# Fitting a minibinder to a blue copper domain

The surface covered by this 69-residue minibinder has two kinds of terrain. On one side, a loop and a short helix present two prolines, a threonine, a histidine and an isoleucine. Beside them, strands carry threonines, a valine and several acidic side chains. The target is a blue (type 1) copper domain-containing protein from a Flavobacteriales bacterium.

Target sequence: MKKLLLILFILSSFNSKATIHQIGVWGGYYQFVPSSITIQLGDTIQWEPYFGLLPTMLHTITSDNIPTGAAAFDQVWQMPADTFFQYIPQVAGLYEYVCTPHIPNGMTGEFTVINGTTAINEHNSNKELIKVTNILGRETKGTKNKPLFYIYNDGTVEKRITLN

Starting binder: DTYLDFLIDWFRNNDENFSPKLQEMAREIIKVLRKMKELKKAGKDEEYKEYRKKLIAMLKAFAEEKKRQ

Predicted starting complex, target first:
Amino acid sequence: MKKLLLILFILSSFNSKATIHQIGVWGGYYQFVPSSITIQLGDTIQWEPYFGLLPTMLHTITSDNIPTGAAAFDQVWQMPADTFFQYIPQVAGLYEYVCTPHIPNGMTGEFTVINGTTAINEHNSNKELIKVTNILGRETKGTKNKPLFYIYNDGTVEKRITLN
Amino acid sequence: DTYLDFLIDWFRNNDENFSPKLQEMAREIIKVLRKMKELKKAGKDEEYKEYRKKLIAMLKAFAEEKKRQ
């Protein structure tokens, strides 16, 4: 019982350091889904077909305004083999990207890369809770004995485990 | 094929539906697209990338102006 709780706590700590964030490319509707996300430095962005929908026309995933020192990207998204692209940001900041041919259609996206900060006192903040996710980054209604990630509008993320 | 020809055709085929301001912007964008085709054919990769940055900025400005209509 006590040794099991210690093992769970250790595993929870390891899982909080690296996450793959999935972005669906919904080419037929000129969208990246979600179009805006916040991730931790060291996490991975993965673009994939929205609900498995393969492209019917040429798209791109092209960096636009990105932090100084960040690696630029320009990924073609046209053939089935193109429909997997990962990027691991090395610099914190706001990353804006586009589908170049479909900018006139509004096909744009962004992600913000933060260094996690340990908040000293959450009650002194004007921040609002946006969502609660599991360790896979998927929104959930909150479960006991599992690590949950409380994501706030100021970019802070809190990892919490509610025990029975 | 590249998206350069797609965009040139898109602007030309939709020109009659654009405002005079958007038509002017579209003409300038087409000039940049044609220059990019020339640079790509000539293998001038660094100049091509600089023009791509210019193109993206111009397409964003076009999209913003279109929202005002």
């Amino acid at each position: 019982m006590k040794k099991l709780l210690l093992i769970l706590f250790i595993l929870s700590s390891f899982n909080s350091k690296a996450t793959i964030h999935q972005i669906g490319v919904w080419g037929g509707y000129y969208q990246f889904v979600p179009s805006s996300i916040t991730i931790q430095l060291g996490d991975t962005i993965q673009w994939e077909p929205y609900f498995g929908l393969l492209p019917t026309m040429l798209h791109t995933i092209t960096s636009d305004n990105i932090p100084t020192g960040a690696a630029a990207f320009d990924q073609v998204w046209q053939m089935p083999a193109d429909t997997f692209f990962q990027y691991i940001p090395q610099v914190a900041g706001l990353y804006e990207y586009v589908c170049t041919p479909h900018i006139p259609n509004g096909m744009t996206g962004e992600f913000t890369v933060i260094n996690g900060t340990t908040a000293i006192n959450e009650h002194n903040s004007n921040k609002e809770l946006i969502k609660v996710t599991n360790i896979l980054g998927r929104e959930t209604k909150g479960t006991k004995n599992k690590p949950l990630f409380y994501i706030y509008n100021d970019g802070t993320v809190e990892k919490r485990i509610t025990l029975n | 094929d590249t998206y350069l020809d797609f965009l040139i055709d898109w602007f030309r085929n939709n020109d009659e539906n654009f405002s005079p301001k958007l038509q002017e912007m579209a003409r300038e964008i087409i000039k940049v697209l044609r220059k990019m085709k020339e640079l790509k054919k000539a293998g001038k990769d660094e100049e091509y990338k600089e023009y791509r940055k210019k193109l993206i900025a111009m397409l964003k400005a076009f999209a913003e102006e279109k929202k005002r209509q």

At the start, the binder's first helix laid Y3, F6, L7 and W10 across the region around target P101 and P104. From its third helix, I56 and L59 met target I103 and nearby residues, while R52 and K60 formed salt bridges with target D74 and D64, respectively.

Each round mutated the best design so far and was compared with it. All structures and binding outcomes here were predicted by computer, not measured in a lab.

## Around the target's two prolines

Round 1 tried L7M, and with it the binder was predicted to attach far less firmly. Binder L7 had rested against the ring of target P101, whereas the mutant could not be placed reliably on the target. Methionine is also hydrophobic, but longer and more flexible, so leucine's compact, branched shape may have mattered.

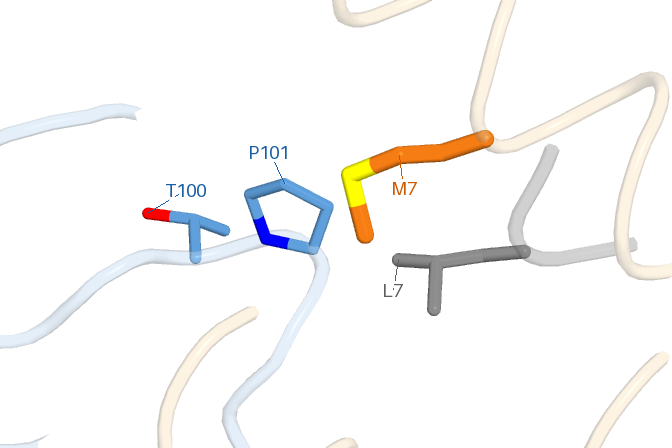
L7M near target T100 and P101, with the old side chain in gray, the new one in orange and target residues in blue. In every panel, a dashed line is a polar contact in that particular model; the description keeps to bonds found in a majority of the models.

Round 2 brought F6H+L59Y, which our model suggested would severely hinder recognition of the target. Binder F6 had covered target P101 and H102, and binder L59 had nestled among target T100, I103 and P104. No dependable arrangement emerged for the mutant. A more polar ring at 6 or a bulkier residue at 59 could have been responsible.

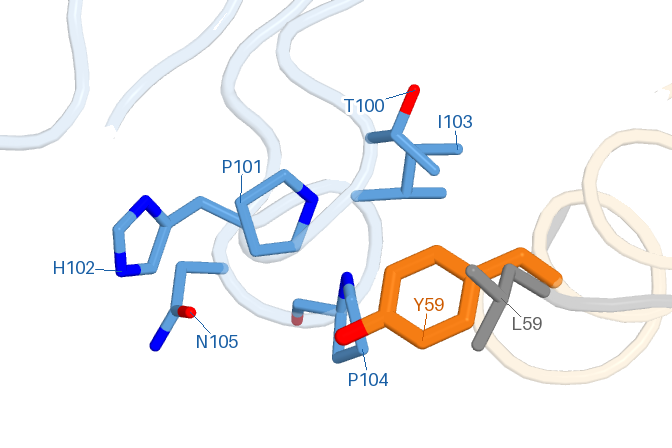
L59Y beside the target stretch from T100 to N105.

The short version for L55N in round 3: much worse predicted binding. Binder L55 had only grazed target T100, yet the mutant's position became uncertain. That light contact hardly explains the loss. Asparagine is polar and a poor helix former, so it may have unsettled the binder's own structure.

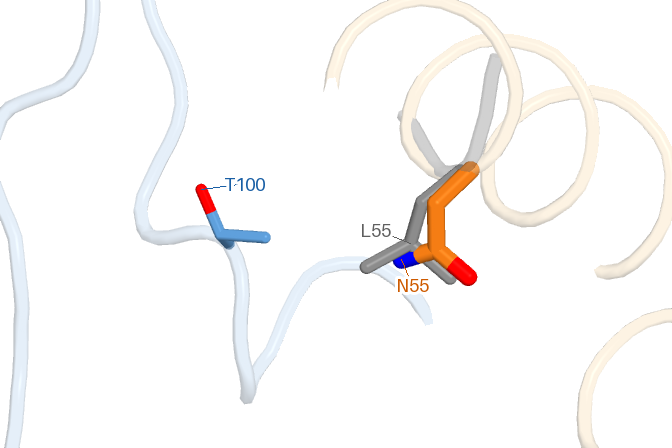
L55N next to target T100.

Carrying L7Y in round 4, the binder was expected to hold the target far more loosely. No clear docking geometry remained to show whether tyrosine could take over leucine's contact with target P101. With both a flexible chain and a large ring faring badly, the space seemed to suit leucine's size and shape.

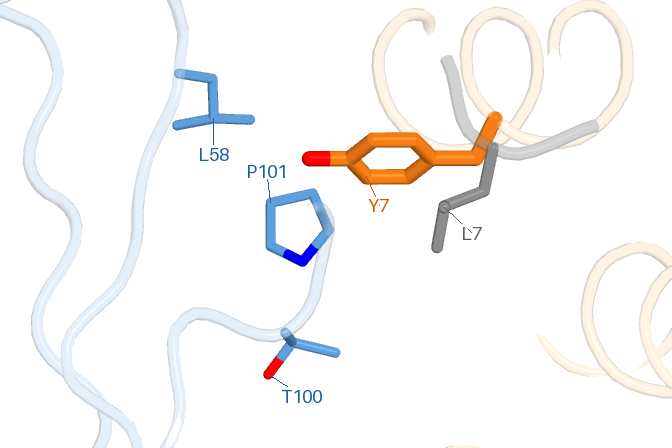
L7Y with target L58, T100 and P101.

## Along the third helix and the acidic strands

In round 5, the model suggested that W10R+R52Y greatly hindered recognition. Binder W10 had leaned on target P104, and binder R52 had paired with target D74. The mutations removed both an aromatic face from the proline and a positive charge from the aspartate. Either loss might explain why the complex became ill defined.

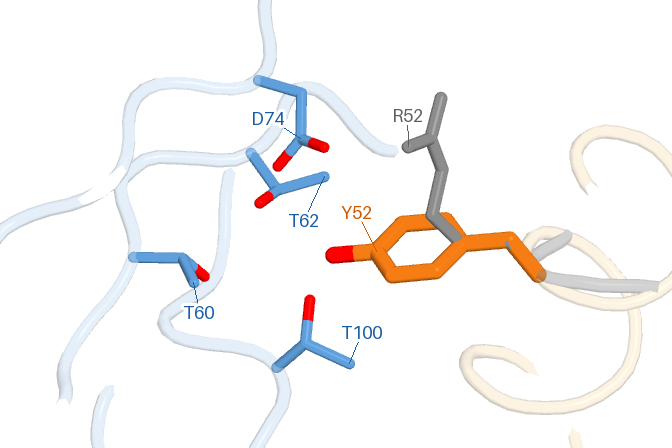
R52Y with target T60, T62, D74 and T100.

For round 6 and D1L+A63V, the prediction, in short, was worse binding. Binder D1 had brushed target L58 and Q78, and leucine found no lasting partner there. Valine at 63 made fuller contact with target I103 than alanine had, but binder L59 lost touch with target T100 and P104. The larger side chain may have propped the helix away, though neither mutation was tested alone.

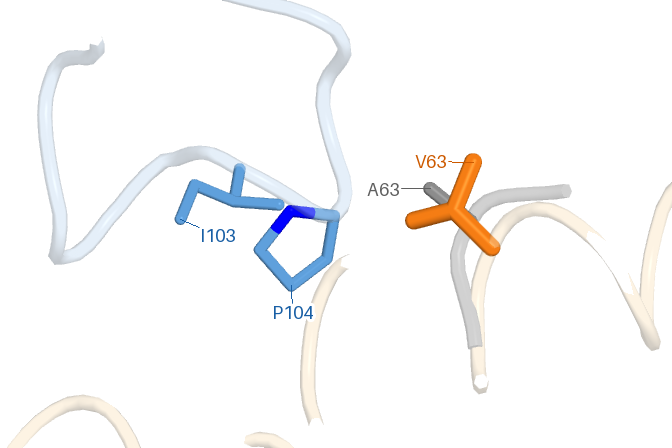
A63V beside target I103 and P104.

With K60I+A63W in round 7, the binder was predicted to grip much less firmly. Isoleucine could not replace binder K60's salt bridge to target D64, and tryptophan added bulk where alanine had just reached target I103 and P104. The model gave no trustworthy placement, and lost charge and crowding were both plausible causes.

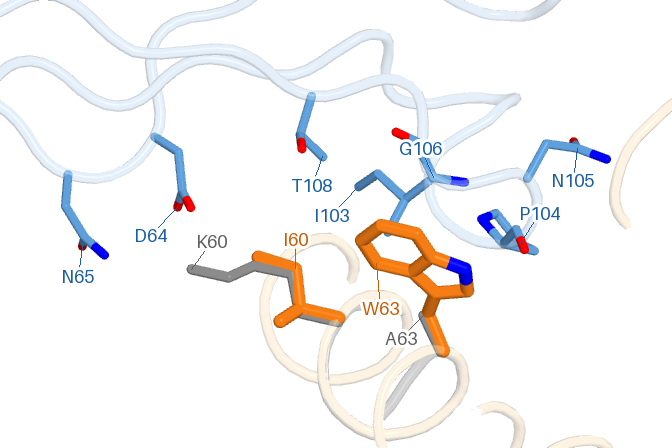
K60I+A63W among target residues including D64, N65, I103 and P104.

Round 8 tested L59K, which in our model sharply impaired recognition. The leucine had been tucked against target T100, I103 and P104, and the lysine variant found no convincing fit. Burying a charge on that largely nonpolar patch probably cost too much in lost contact with water.

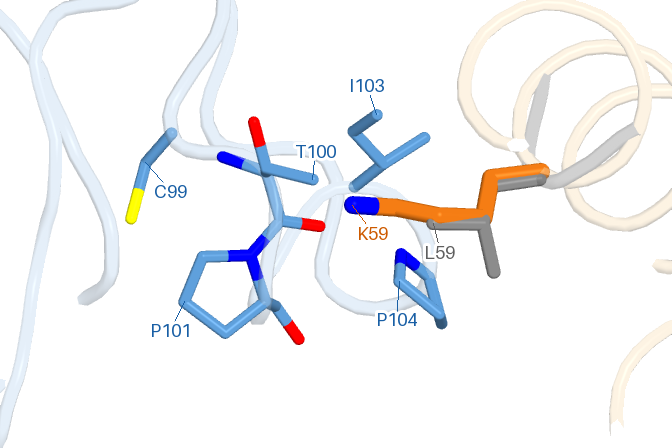
L59K with target C99, T100, P101, I103 and P104.

Round 9, K60H, in brief: the model predicted much weaker binding. Histidine is shorter than lysine and mostly neutral, making it a poor stand-in for the salt bridge to target D64. The mutant's contacts were too uncertain to read, but this single mutation suggested that reach, charge or both mattered at binder position 60.

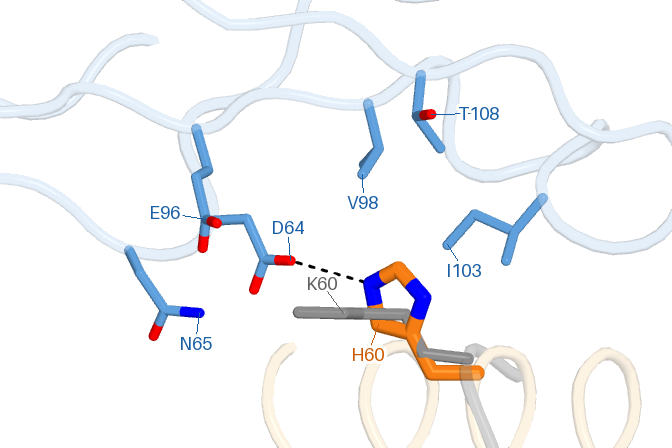
K60H near target residues including D64, E96, V98 and I103.

Carrying D1K+K66F in round 10, the binder was expected to attach far more weakly. Both sites were peripheral, with binder D1 skimming target L58 and Q78 and binder K66 skimming target P104. Those faint contacts do not explain why the mutant lacked a well-defined position. The starting sequence was still the best design so far.

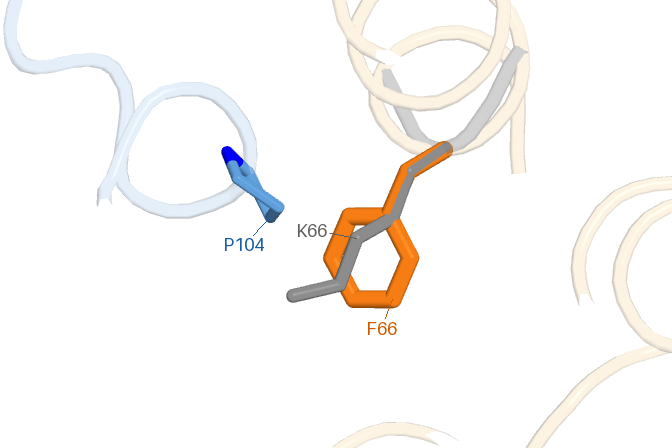
K66F near target P104.

Round 11 tried R52K, and our model suggested that it enhanced recognition. Arginine had both lain against target D74 and formed a salt bridge with it, while lysine kept just the bridge. Binder D1 also came close to target D74, normally an unfavorable meeting of like charges, so the contacts do not readily explain the gain. Perhaps the slimmer lysine was easier to accommodate. R52K was carried forward.

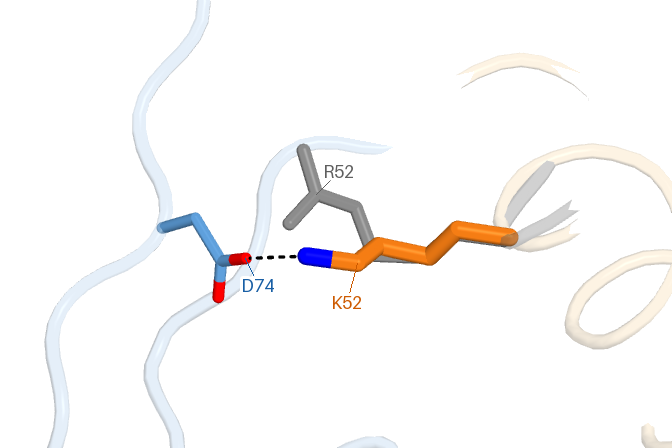
R52K opposite target D74.

## The hydrophobic center and the binder's outskirts

The short version for E16P in round 12: about the same predicted binding. Neither glutamate nor proline at binder position 16 made sustained contact with the target. Proline often disrupts helices, but this part of the first helix apparently tolerated it. The mutation was not kept.

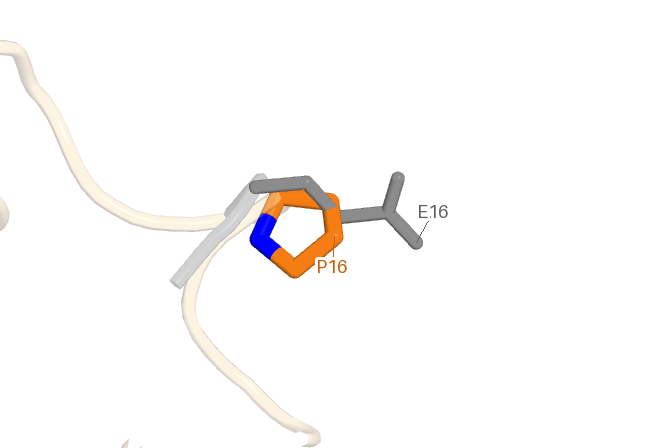
E16P, with no target residue close enough to draw.

With L59I in round 13, the binder was predicted to attach much less firmly. Isoleucine matches leucine in size and is similarly hydrophobic, yet the fit against target T100, I103 and P104 gave way to an uncertain placement. It branches closer to the backbone, which suggests that this site was sensitive to shape as well as polarity.

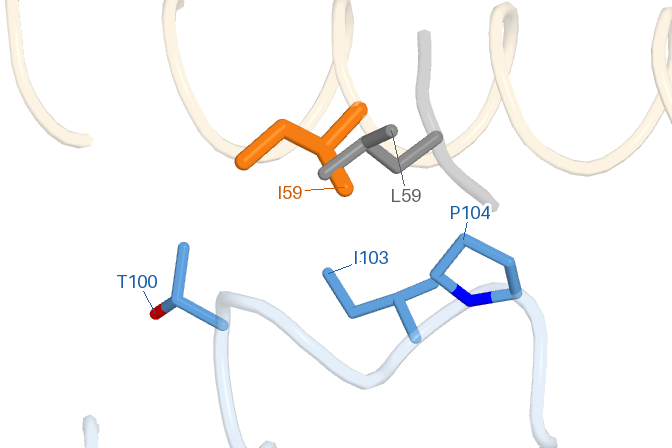
L59I with target T100, I103 and P104.

In round 14, the model indicated that E50R+A57P hindered recognition. Neither binder position had a steady partner on the target before or after, but binder L59 lost its contact with target P104. A proline within the third helix may have distorted it and shifted L59, although the charge reversal at 50 could also have contributed.

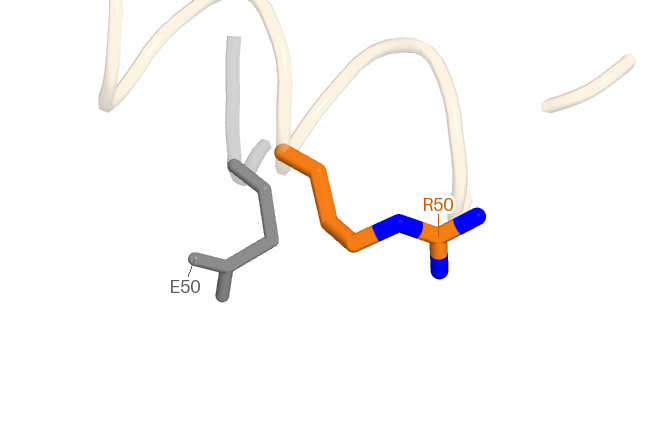
E50R, with no target residue near enough to show.

## The aromatic side of the first helix

Round 15, F6Y+R68A, came down to better predicted binding. Tyrosine preserved the ring's contacts with target P101 and H102 and added a hydrogen bond to H102. Binder position 68 had no consistent target contact as either arginine or alanine. The new bond is the more obvious explanation, but R68A may have helped too. Both mutations joined R52K in the best design so far.

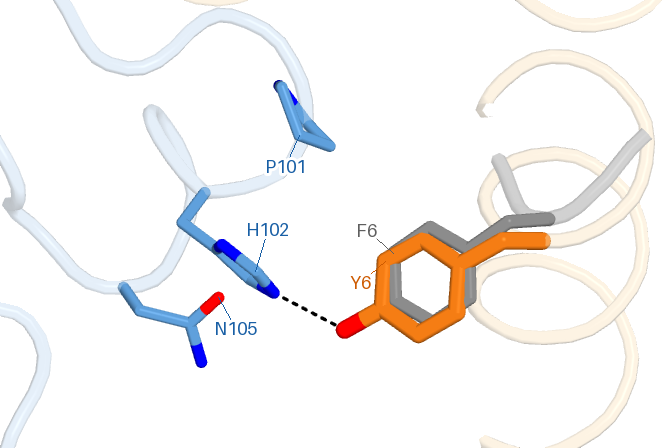
F6Y beside target P101, H102 and N105.

Carrying Y3E in round 16, the binder was expected to hold on less firmly. Binder Y3 had spread across target L58, T60, T100 and P101. Glutamate gave up that packing and put a negative charge near target D74. The effects also reached the third helix, where binder L59 parted from target T100, and binder K60 lost a salt bridge it had by then formed with target E96.

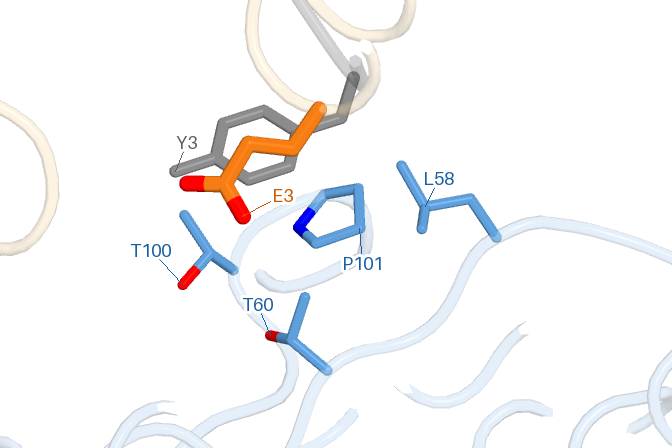
Y3E with target L58, T60, T100 and P101.

Round 17 tried Y3S, which our model suggested badly hindered recognition. Serine is too small to span the surface that tyrosine had covered, and no reliable complex emerged. Because serine is uncharged, repulsion could not explain both results at binder position 3. Loss of the broad aromatic ring was the probable common cause.

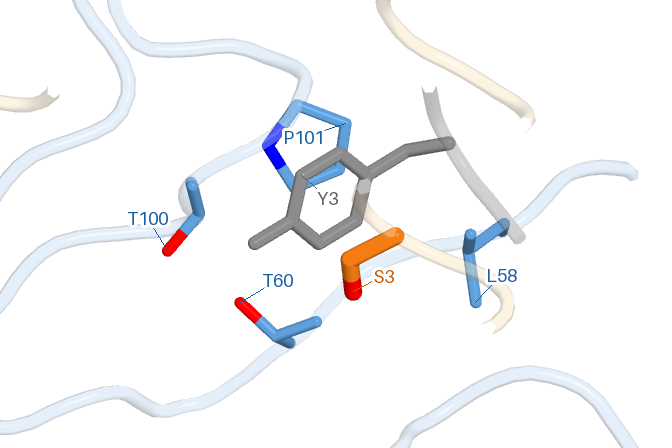
Y3S alongside target L58, T60, T100 and P101.

## Across target P101 and I103

The short version for L7M+K60P in round 18: binding was expected to be far worse. Binder L7 had sat on target P101, while binder K60 had bridged target D64 and E96 and lain along I103. The mutant's placement was unresolved. L7M had already fared badly alone, and proline probably added trouble by removing the charge and straining the helix.

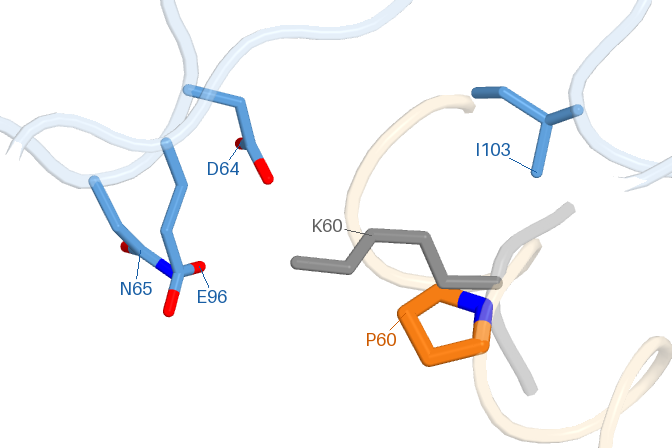
K60P near target D64, N65, E96 and I103.

With L59F+K66T in round 19, the binder was predicted to attach far less firmly. A rigid ring replaced the leucine among target T100, I103 and P104, and the model could not settle on a binding geometry. Binder K66 had made only glancing contact with target P104, so a shape mismatch at 59 seems the likelier cause, though the two mutations were not separated.

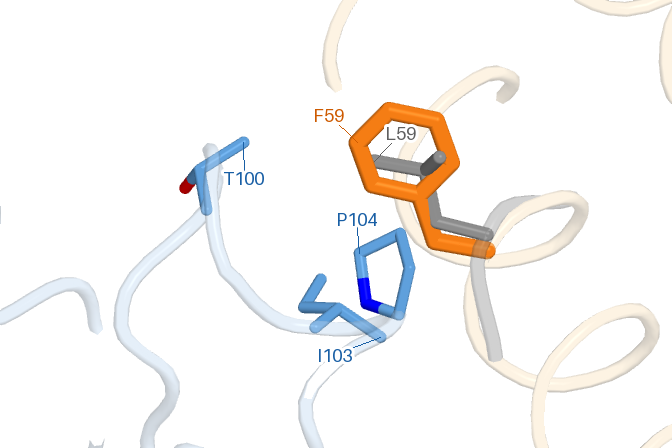
L59F beside target T100, I103 and P104.

## What this surface wants from a binder

The best design overall came from round 15 and carried F6Y+R52K+R68A. It was predicted to bind far better than the starting design, with a confidently modelled interface.

Final binder: DTYLDYLIDWFRNNDENFSPKLQEMAREIIKVLRKMKELKKAGKDEEYKEYKKKLIAMLKAFAEEKKAQ

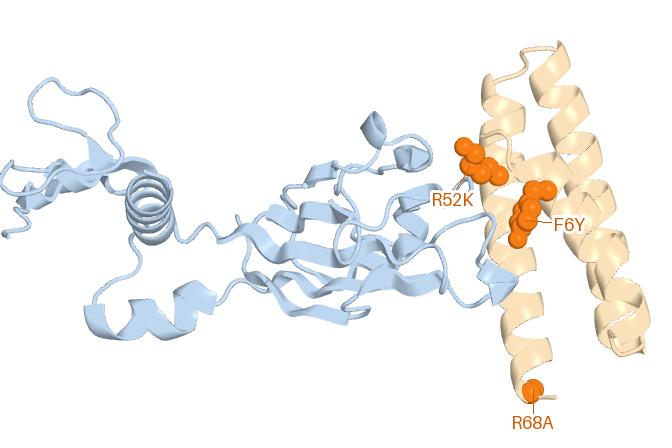
The whole final complex, with the target in pale blue, the binder in pale orange and the side chains changed by F6Y+R52K+R68A as orange spheres.

The predictions favor closely fitted hydrophobic side chains around the target's prolines. On the binder's first helix, that means a broad aromatic at 3, leucine at 7 and tyrosine at 6, where it can cover target P101 and hydrogen-bond to H102. On the third helix, they favor leucine specifically at 59, against target T100, I103 and P104. Binder W10 on target P104 and binder I56 on target D64, V98 and I103 complete the packing, although W10 was never mutated alone and I56 was never mutated at all.

Facing the acidic strands, the predictions favor lysines, with binder K52 reaching target D74 and binder K60 reaching target D64 and E96. They argue against changing the shape at binder positions 7 or 59, a small or acidic residue at 3, histidine at 60, and asparagine in place of L55, however slight that leucine's contact looks. More tentatively, since the evidence came from paired mutations, they favor keeping binder position 63 small and leaving proline out of the third helix.